Client: How does a nanobody grip a mostly helical site where greasy side chains lie among acids and histidines? It has to cover the first kind without burying the others unpartnered. My target is a bacterial TfoX N-terminal domain-containing protein.

Target sequence: MPINEKLNDRVREALAELPHVEEKYMFGGVCYMVNDKMCVGVVGDQLMCRVGEENLEAVQERPGCEQMQMNGRPMKAYVLVSEQGMLTNSDFHFWIDTCLAFNPHAKAAAKRKAK

Starting nanobody: QWQLVESGGGLVQAGGSLRLSCTASGFTLSNYLTGWYRQTAGNEREWVAFINPGGLTFYADSVKGRFTISRDNAKNTVYLQMNSLKPEDTAVYYCATYPSLGGRYRLYWGQGTPVTVSS

A model of the two together, with the target as the first chain:
């Protein structure tokens, strides 16, 4: 499924001046790793947001927001946000802000996994 | 034009409390993700806590249950209430905000307020 290139360009632009940002292709889309941790991504027409399990209840009632599923199982730390959840710049920035706020708490993958 | 000014640091005994303040001028703090980092000599700044525009709070595991971040929009000020302080909390504490300017996020810092926790 092709990703929405306009949305992807918007996310890339939003993160362009932050240090330690890397694009990776996973979950069928583009994922932005911040400090070696998945932060935010674009899958199809949706923003994929890592908000953290303990914060899901606080954000899940927002327009266009649904808990992400993978192989029929909920990914408790993640939501997908449709266009209805990004109608204004303020809506878009809420989701980016929330992803950035959770990112320091997220588990880092890069430092300790070598055998 | 934009300024973040921290205050409230000082010397305190282990087990004690301090409240840090971060007051913004030139912009409205509640529009942006805002929080606290801390730094010891020779190390990179360590994230402590965030509060987002919607009032949702986030904490590092090392301070959860002891520190509370809050915001007073009328005073354009973010606070860090630090209770049950330990010597390892000794650091320079920096207020930080993530404005989105021209569609790009940037990290903006205050000058820092030193905190020393003696054992």

Consultant: We can weigh each edit against the running best, numbering sequentially along each chain, without an antibody scheme. All structures and binding effects here are computed predictions, not experimental findings.

Client: The binder's CDR2 residue Leu56 rests on target Asn55 and Ala58. Does p.Leu56Ser impair binding?

Consultant: Yes, predicted binding is impaired. Serine finds no steady partner, binder Pro53 leaves target Asp97, and binder Phe58 leaves target Phe102. Leucine's bulk probably helps seat the loop.

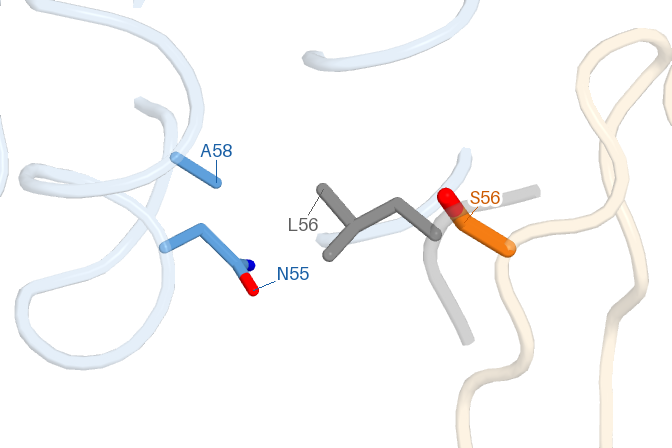
The p.Leu56Ser edit near target Asn55 and Ala58, with the old side chain gray, the new orange and target residues blue. Here and below, any dashes link polar atoms that lie close in one sampled model; the text goes by what most predictions agree on, which may be fewer bonds.

Client: Quick check on p.Leu56Phe, replacing that same leucine: gain, loss, or wash?

Consultant: A predicted loss. The ring meets target Ala58 and Val59 but leaves Asn55, while binder Tyr105 gains a hydrogen bond to target His93. Shape seems to matter as well as greasiness.

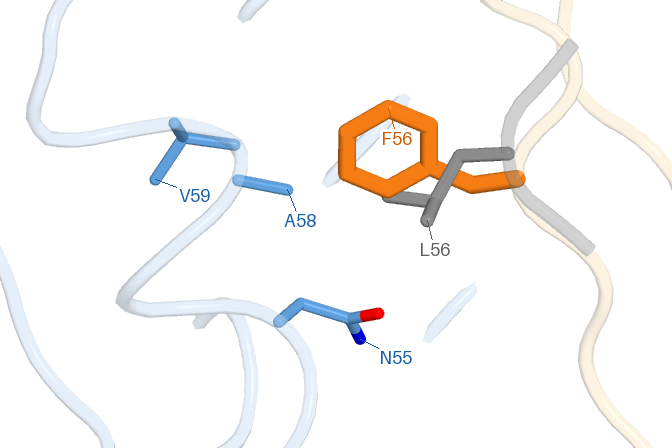
The p.Leu56Phe edit near target Asn55, Ala58 and Val59.

Client: Binder Gly54, in CDR2, has no steady target contact. Does binding survive p.Gly54Ala intact?

Consultant: Yes, and it is predicted to improve, so this becomes the running best. The added methyl reaches target Phe94, plausibly covering exposed aromatic surface.

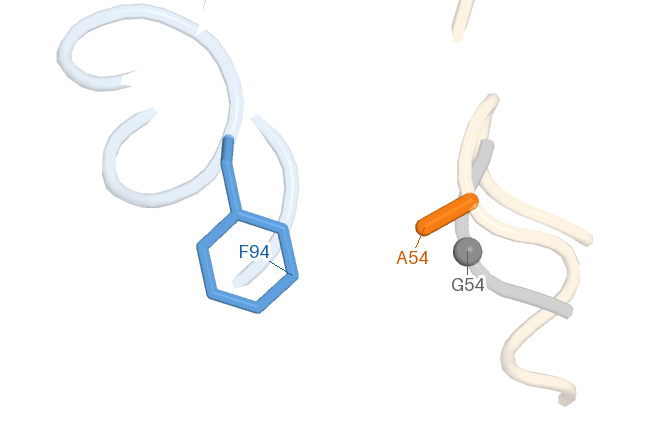
The p.Gly54Ala edit near target Phe94.

Client: Binder Phe50, also in CDR2, covers target Ala101 and Pro104. Does p.Phe50Thr impair binding?

Consultant: Yes, severely, in the prediction. Threonine keeps only Ala101, and binder Tyr98 loses contact with target Leu100. It looks too short to span this nonpolar patch.

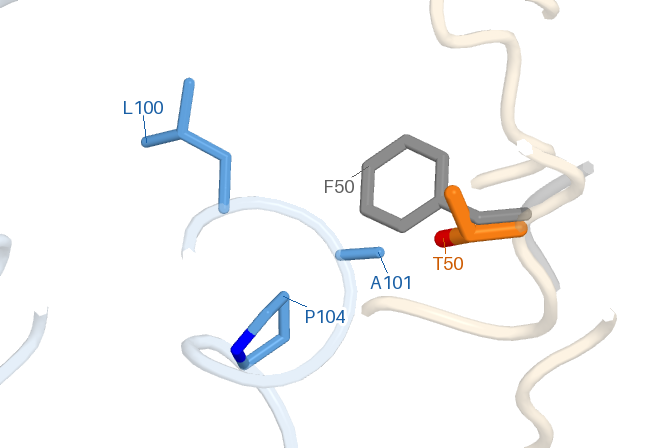
The p.Phe50Thr edit near target Leu100, Ala101 and Pro104.

Client: The binder's CDR3 residue Leu107 just grazes target Leu18. Is p.Leu107Gly a gain, loss, or wash?

Consultant: A large predicted loss, with no reliable placement of the binder. So faint a contact hardly explains that; glycine may make the loop too flexible.

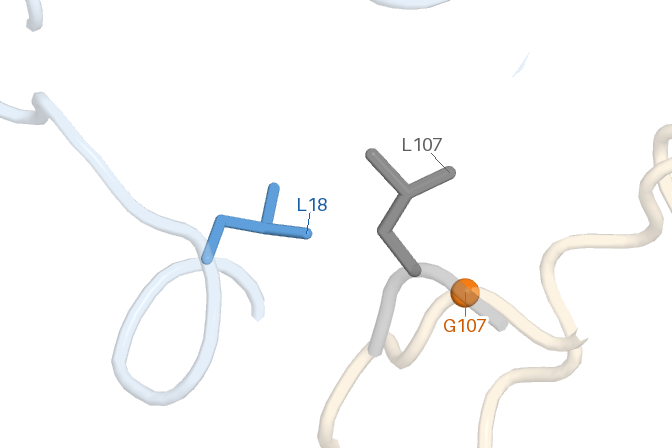
The p.Leu107Gly edit near target Leu18.

Client: Binder Phe58, in CDR2, lies against target Asn55 and Ala101. Does binding survive p.Phe58Leu intact?

Consultant: No, modelled binding weakens sharply. Leucine touches both residues and target Phe102 too, so the contacts don't explain it. A flat ring may simply fit better.

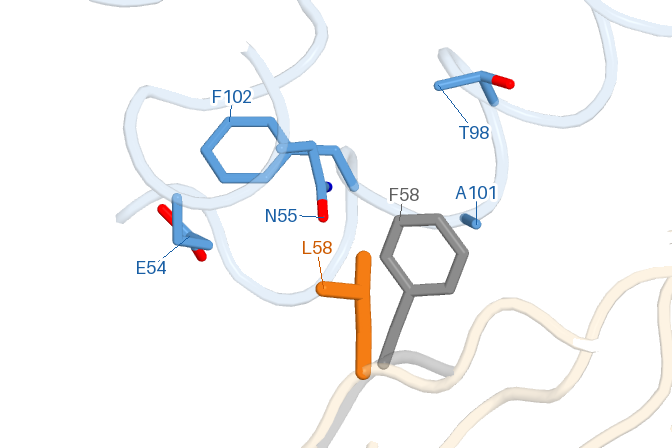
The p.Phe58Leu edit near target Glu54, Asn55, Thr98, Ala101 and Phe102.

Client: Binder Tyr105, in CDR3, nestles among target Ala14, Leu18, His93, Ile96, Asp97 and Leu100. It hydrogen-bonds to Asp97 and the His93 backbone, and its own backbone bonds to Ala14's. Does p.Tyr105Asn impair binding?

Consultant: Yes, the predicted damage is large, and no dependable complex emerges. A small amide presumably cannot fill the ring's largely nonpolar space or reach the same polar partners.

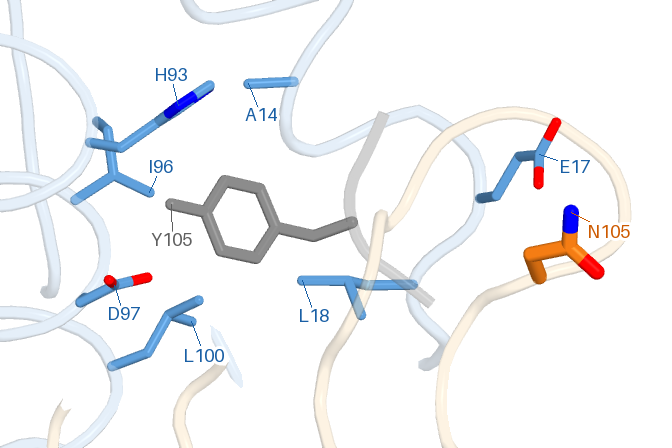
The p.Tyr105Asn variant laid onto the earlier design's pose, near target Ala14, Leu18, His93, Asp97 and Leu100.

Client: Binder Leu33, in CDR1, contacts target Leu100 and Ala101. Quick check on p.Leu33Gln: gain, loss, or wash?

Consultant: A heavy computed loss, leaving the binder's position uncertain. Burying a polar amide against those hydrocarbon side chains is probably costly.

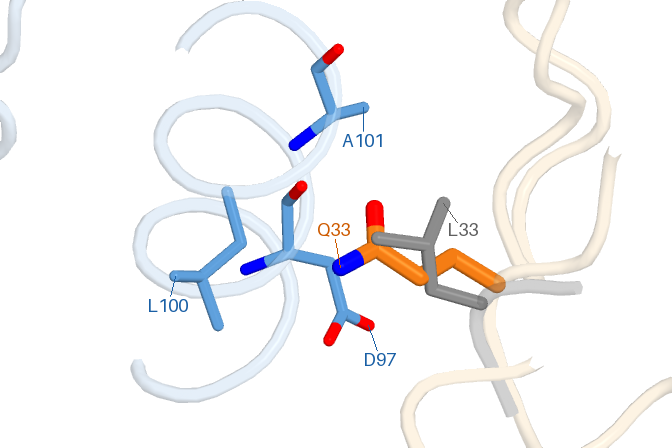
The p.Leu33Gln edit near target Asp97, Leu100 and Ala101.

Client: At that same leucine, does binding survive p.Leu33Tyr intact?

Consultant: No, it is predicted to weaken greatly, again without a convincing arrangement. Tyrosine may be too bulky; both edits suggest a snug, nonpolar space.

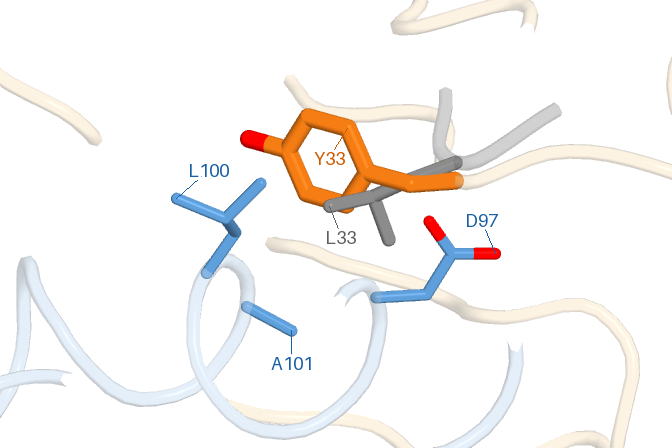
The p.Leu33Tyr edit near target Asp97, Leu100 and Ala101.

Client: This step returns to binder Leu107, which brushes target Leu18. Does p.Leu107Ala impair binding?

Consultant: No, predicted binding improves, and the edit joins Ala54 in the running best. Alanine still grazes Leu18, while binder Tyr98 and Arg106 lose packing against target Leu100 and Glu17, respectively. Contacts don't explain the gain. Perhaps alanine sheds awkward bulk without glycine's floppiness.

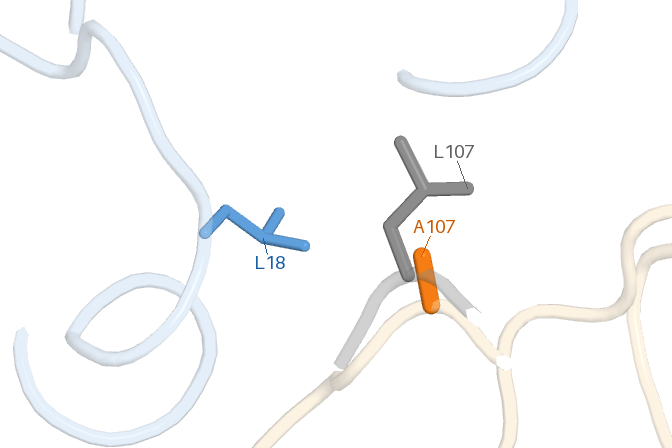
The p.Leu107Ala edit near target Leu18.

Client: Binder Gly103, in CDR3, shares a backbone hydrogen bond with target Ala14. Is p.Gly103His a gain, loss, or wash?

Consultant: A large modelled loss. Histidine keeps that bond and reaches target Glu13, but binder Ser100 loses its hydrogen bond to target His93. The loop may need glycine's compactness or backbone freedom.

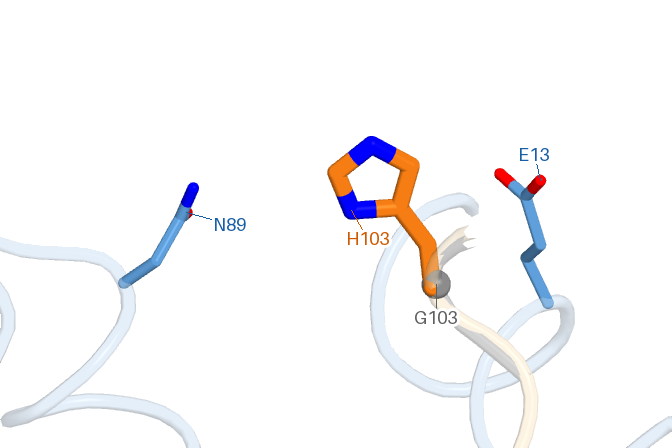
The p.Gly103His edit near target Glu13 and Asn89.

Client: Back to binder Phe50, over target Ala101 and Pro104. Does binding survive p.Phe50Val intact?

Consultant: No, predicted binding falls steeply, with no trustworthy bound position. Valine is nonpolar but as short as threonine, which points to inadequate reach.

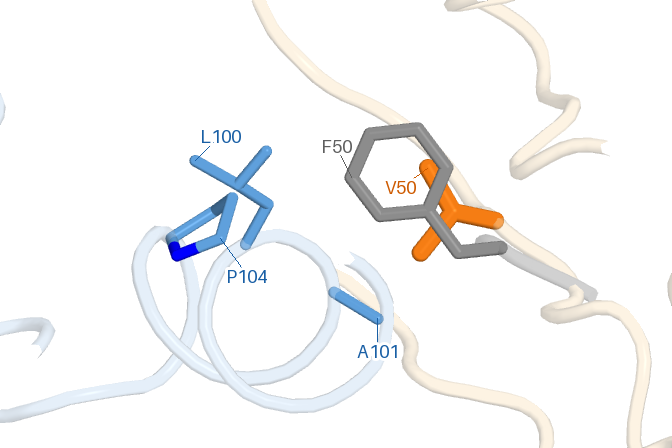
The p.Phe50Val edit near target Leu100, Ala101 and Pro104.

Client: Does p.Tyr105Ala, removing the binder's ring from between target Ala14, His93, Asp97 and their neighbours, impair binding?

Consultant: Yes, drastically by prediction, and the binder cannot be placed with confidence. A methyl would leave that space mostly empty and offer Asp97 no hydrogen bond.

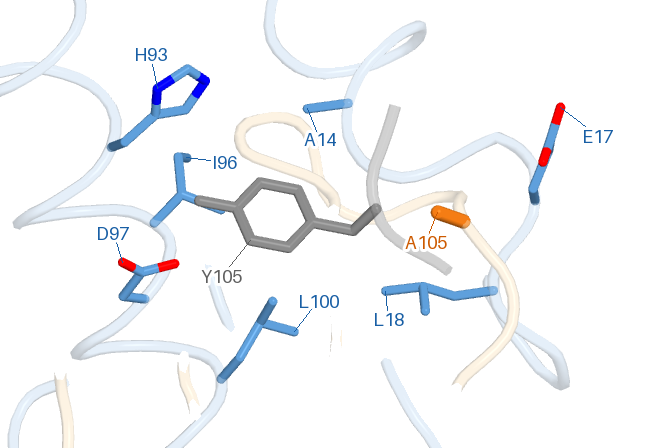
The p.Tyr105Ala variant laid onto the earlier design's pose, near target Ala14, Leu18, His93, Asp97 and Leu100.

Client: With Ala107 in the binder, its Phe58 touches target Asn55, Ala101 and Phe102. Is p.Phe58Leu now a gain, loss, or wash?

Consultant: Again a large predicted loss, this time with no reliable complex. That supports a preference for the ring.

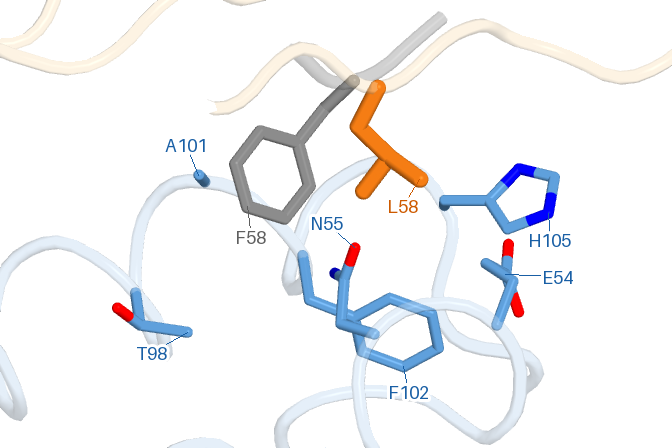
The p.Phe58Leu edit near target Asn55, Ala101, Phe102 and His105.

Client: Binder Asn52, in CDR2, hydrogen-bonds to target Thr98. Does binding survive p.Asn52Ile intact?

Consultant: Yes, and computed binding improves, giving a new running best. Isoleucine lies against target Phe94, Asp97 and Thr98, although binder Tyr105 loses its bond to the target's His93 backbone. A branched, less polar side chain may suit this spot better than an amide.

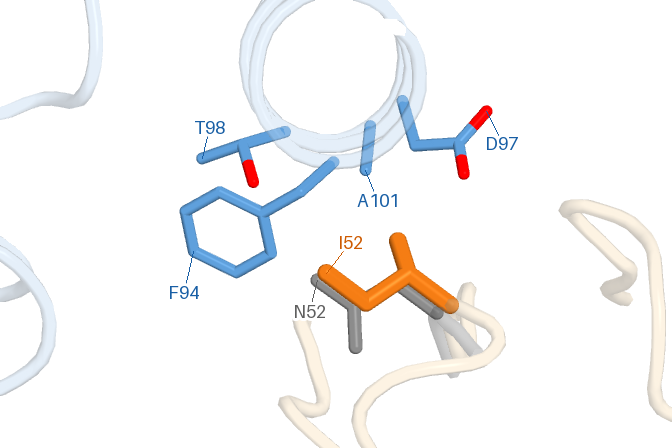
The p.Asn52Ile edit near target Phe94, Asp97, Thr98 and Ala101.

Client: Does p.Ile52Thr, replacing that isoleucine against target Phe94, Asp97 and Thr98, impair binding?

Consultant: No, predicted binding is about the same, and the running best keeps isoleucine. Threonine only skims target Asp97 and Ala101, so packing alone cannot explain isoleucine's gain. Their shared branching near the backbone, or simply losing asparagine, may matter more.

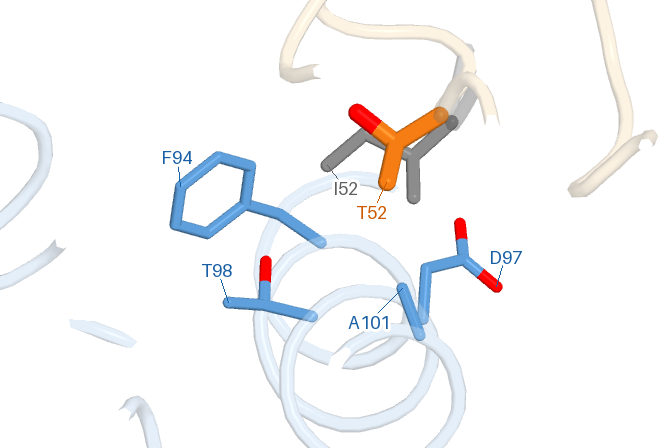
The p.Ile52Thr edit near target Phe94, Asp97, Thr98 and Ala101.

Client: Binder Tyr105 retains its packing and its bonds to target Ala14 and Asp97. Quick check on p.Tyr105Leu: gain, loss, or wash?

Consultant: A major predicted loss. Leucine merely brushes target Glu17. Binder Ser100 and Gly103 lose their hydrogen bonds to target His93 and Ala14, and binder Arg104 stops packing against target Glu13. Tyrosine apparently anchors the loop in a way greasiness alone cannot.

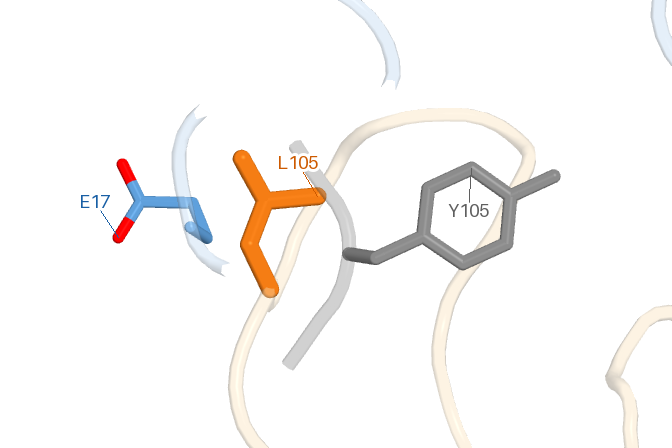
The p.Tyr105Leu edit near target Glu17, with the old binder laid onto the new pose.

Client: Does binding survive p.Phe50Met intact, with a flexible chain replacing the binder's ring on target Ala101 and Pro104?

Consultant: No, it is predicted to weaken. Methionine keeps Ala101 but misses Pro104. Binder Tyr98 leaves target Leu18, and target His93 trades a hydrogen bond with binder Ser100 for one with Tyr105. Length probably makes up only partly for the ring's breadth.

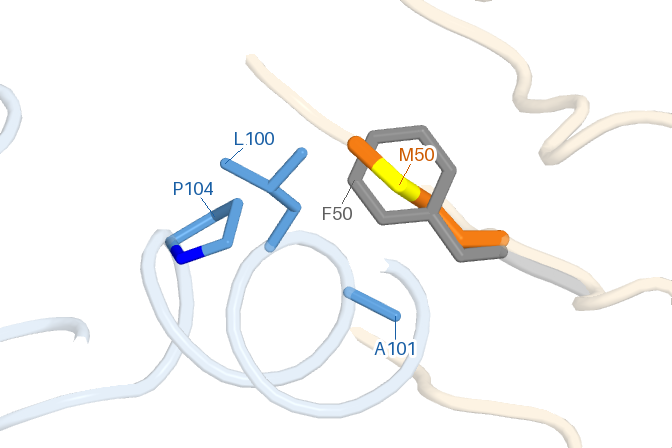
The p.Phe50Met edit near target Leu100, Ala101 and Pro104.

Client: Which design is best overall?

Consultant: The one carrying p.Asn52Ile, p.Gly54Ala and p.Leu107Ala. It is predicted to bind far better than the start, with a confidently modelled interface.

Final sequence: QWQLVESGGGLVQAGGSLRLSCTASGFTLSNYLTGWYRQTAGNEREWVAFIIPAGLTFYADSVKGRFTISRDNAKNTVYLQMNSLKPEDTAVYYCATYPSLGGRYRAYWGQGTPVTVSS

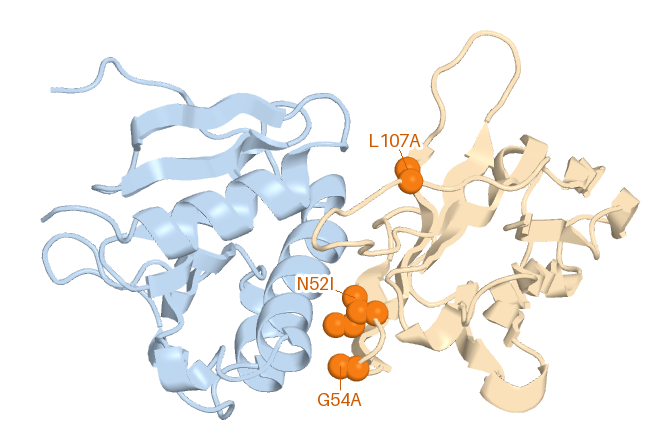
The final complex, with the target pale blue, the binder pale orange and the changed side chains as orange spheres.

Client: So what does this target want from a binder?

Consultant: The predictions favor tyrosine at binder position 105, combining broad packing with a hydrogen bond to target Asp97. They favor covering the target's nonpolar stretch around Ala101 with the binder's Leu33 and the rings of Phe50 and Phe58. Near target Phe94, they prefer binder Ala54, Leu56, and isoleucine or threonine at 52. In CDR3, they prefer Gly103 and Ala107.

Around that core, binder Arg104 pairs with target Glu13 and Glu17, binder Arg106 also pairs with Glu17, and framework Trp47 and Asp61 meet target His105, though no step tests those binder residues.

The predictions argue against replacing the rings at binder positions 50, 58 and 105, and against polar or oversized residues at 33 and 56, histidine at 103, or glycine at 107.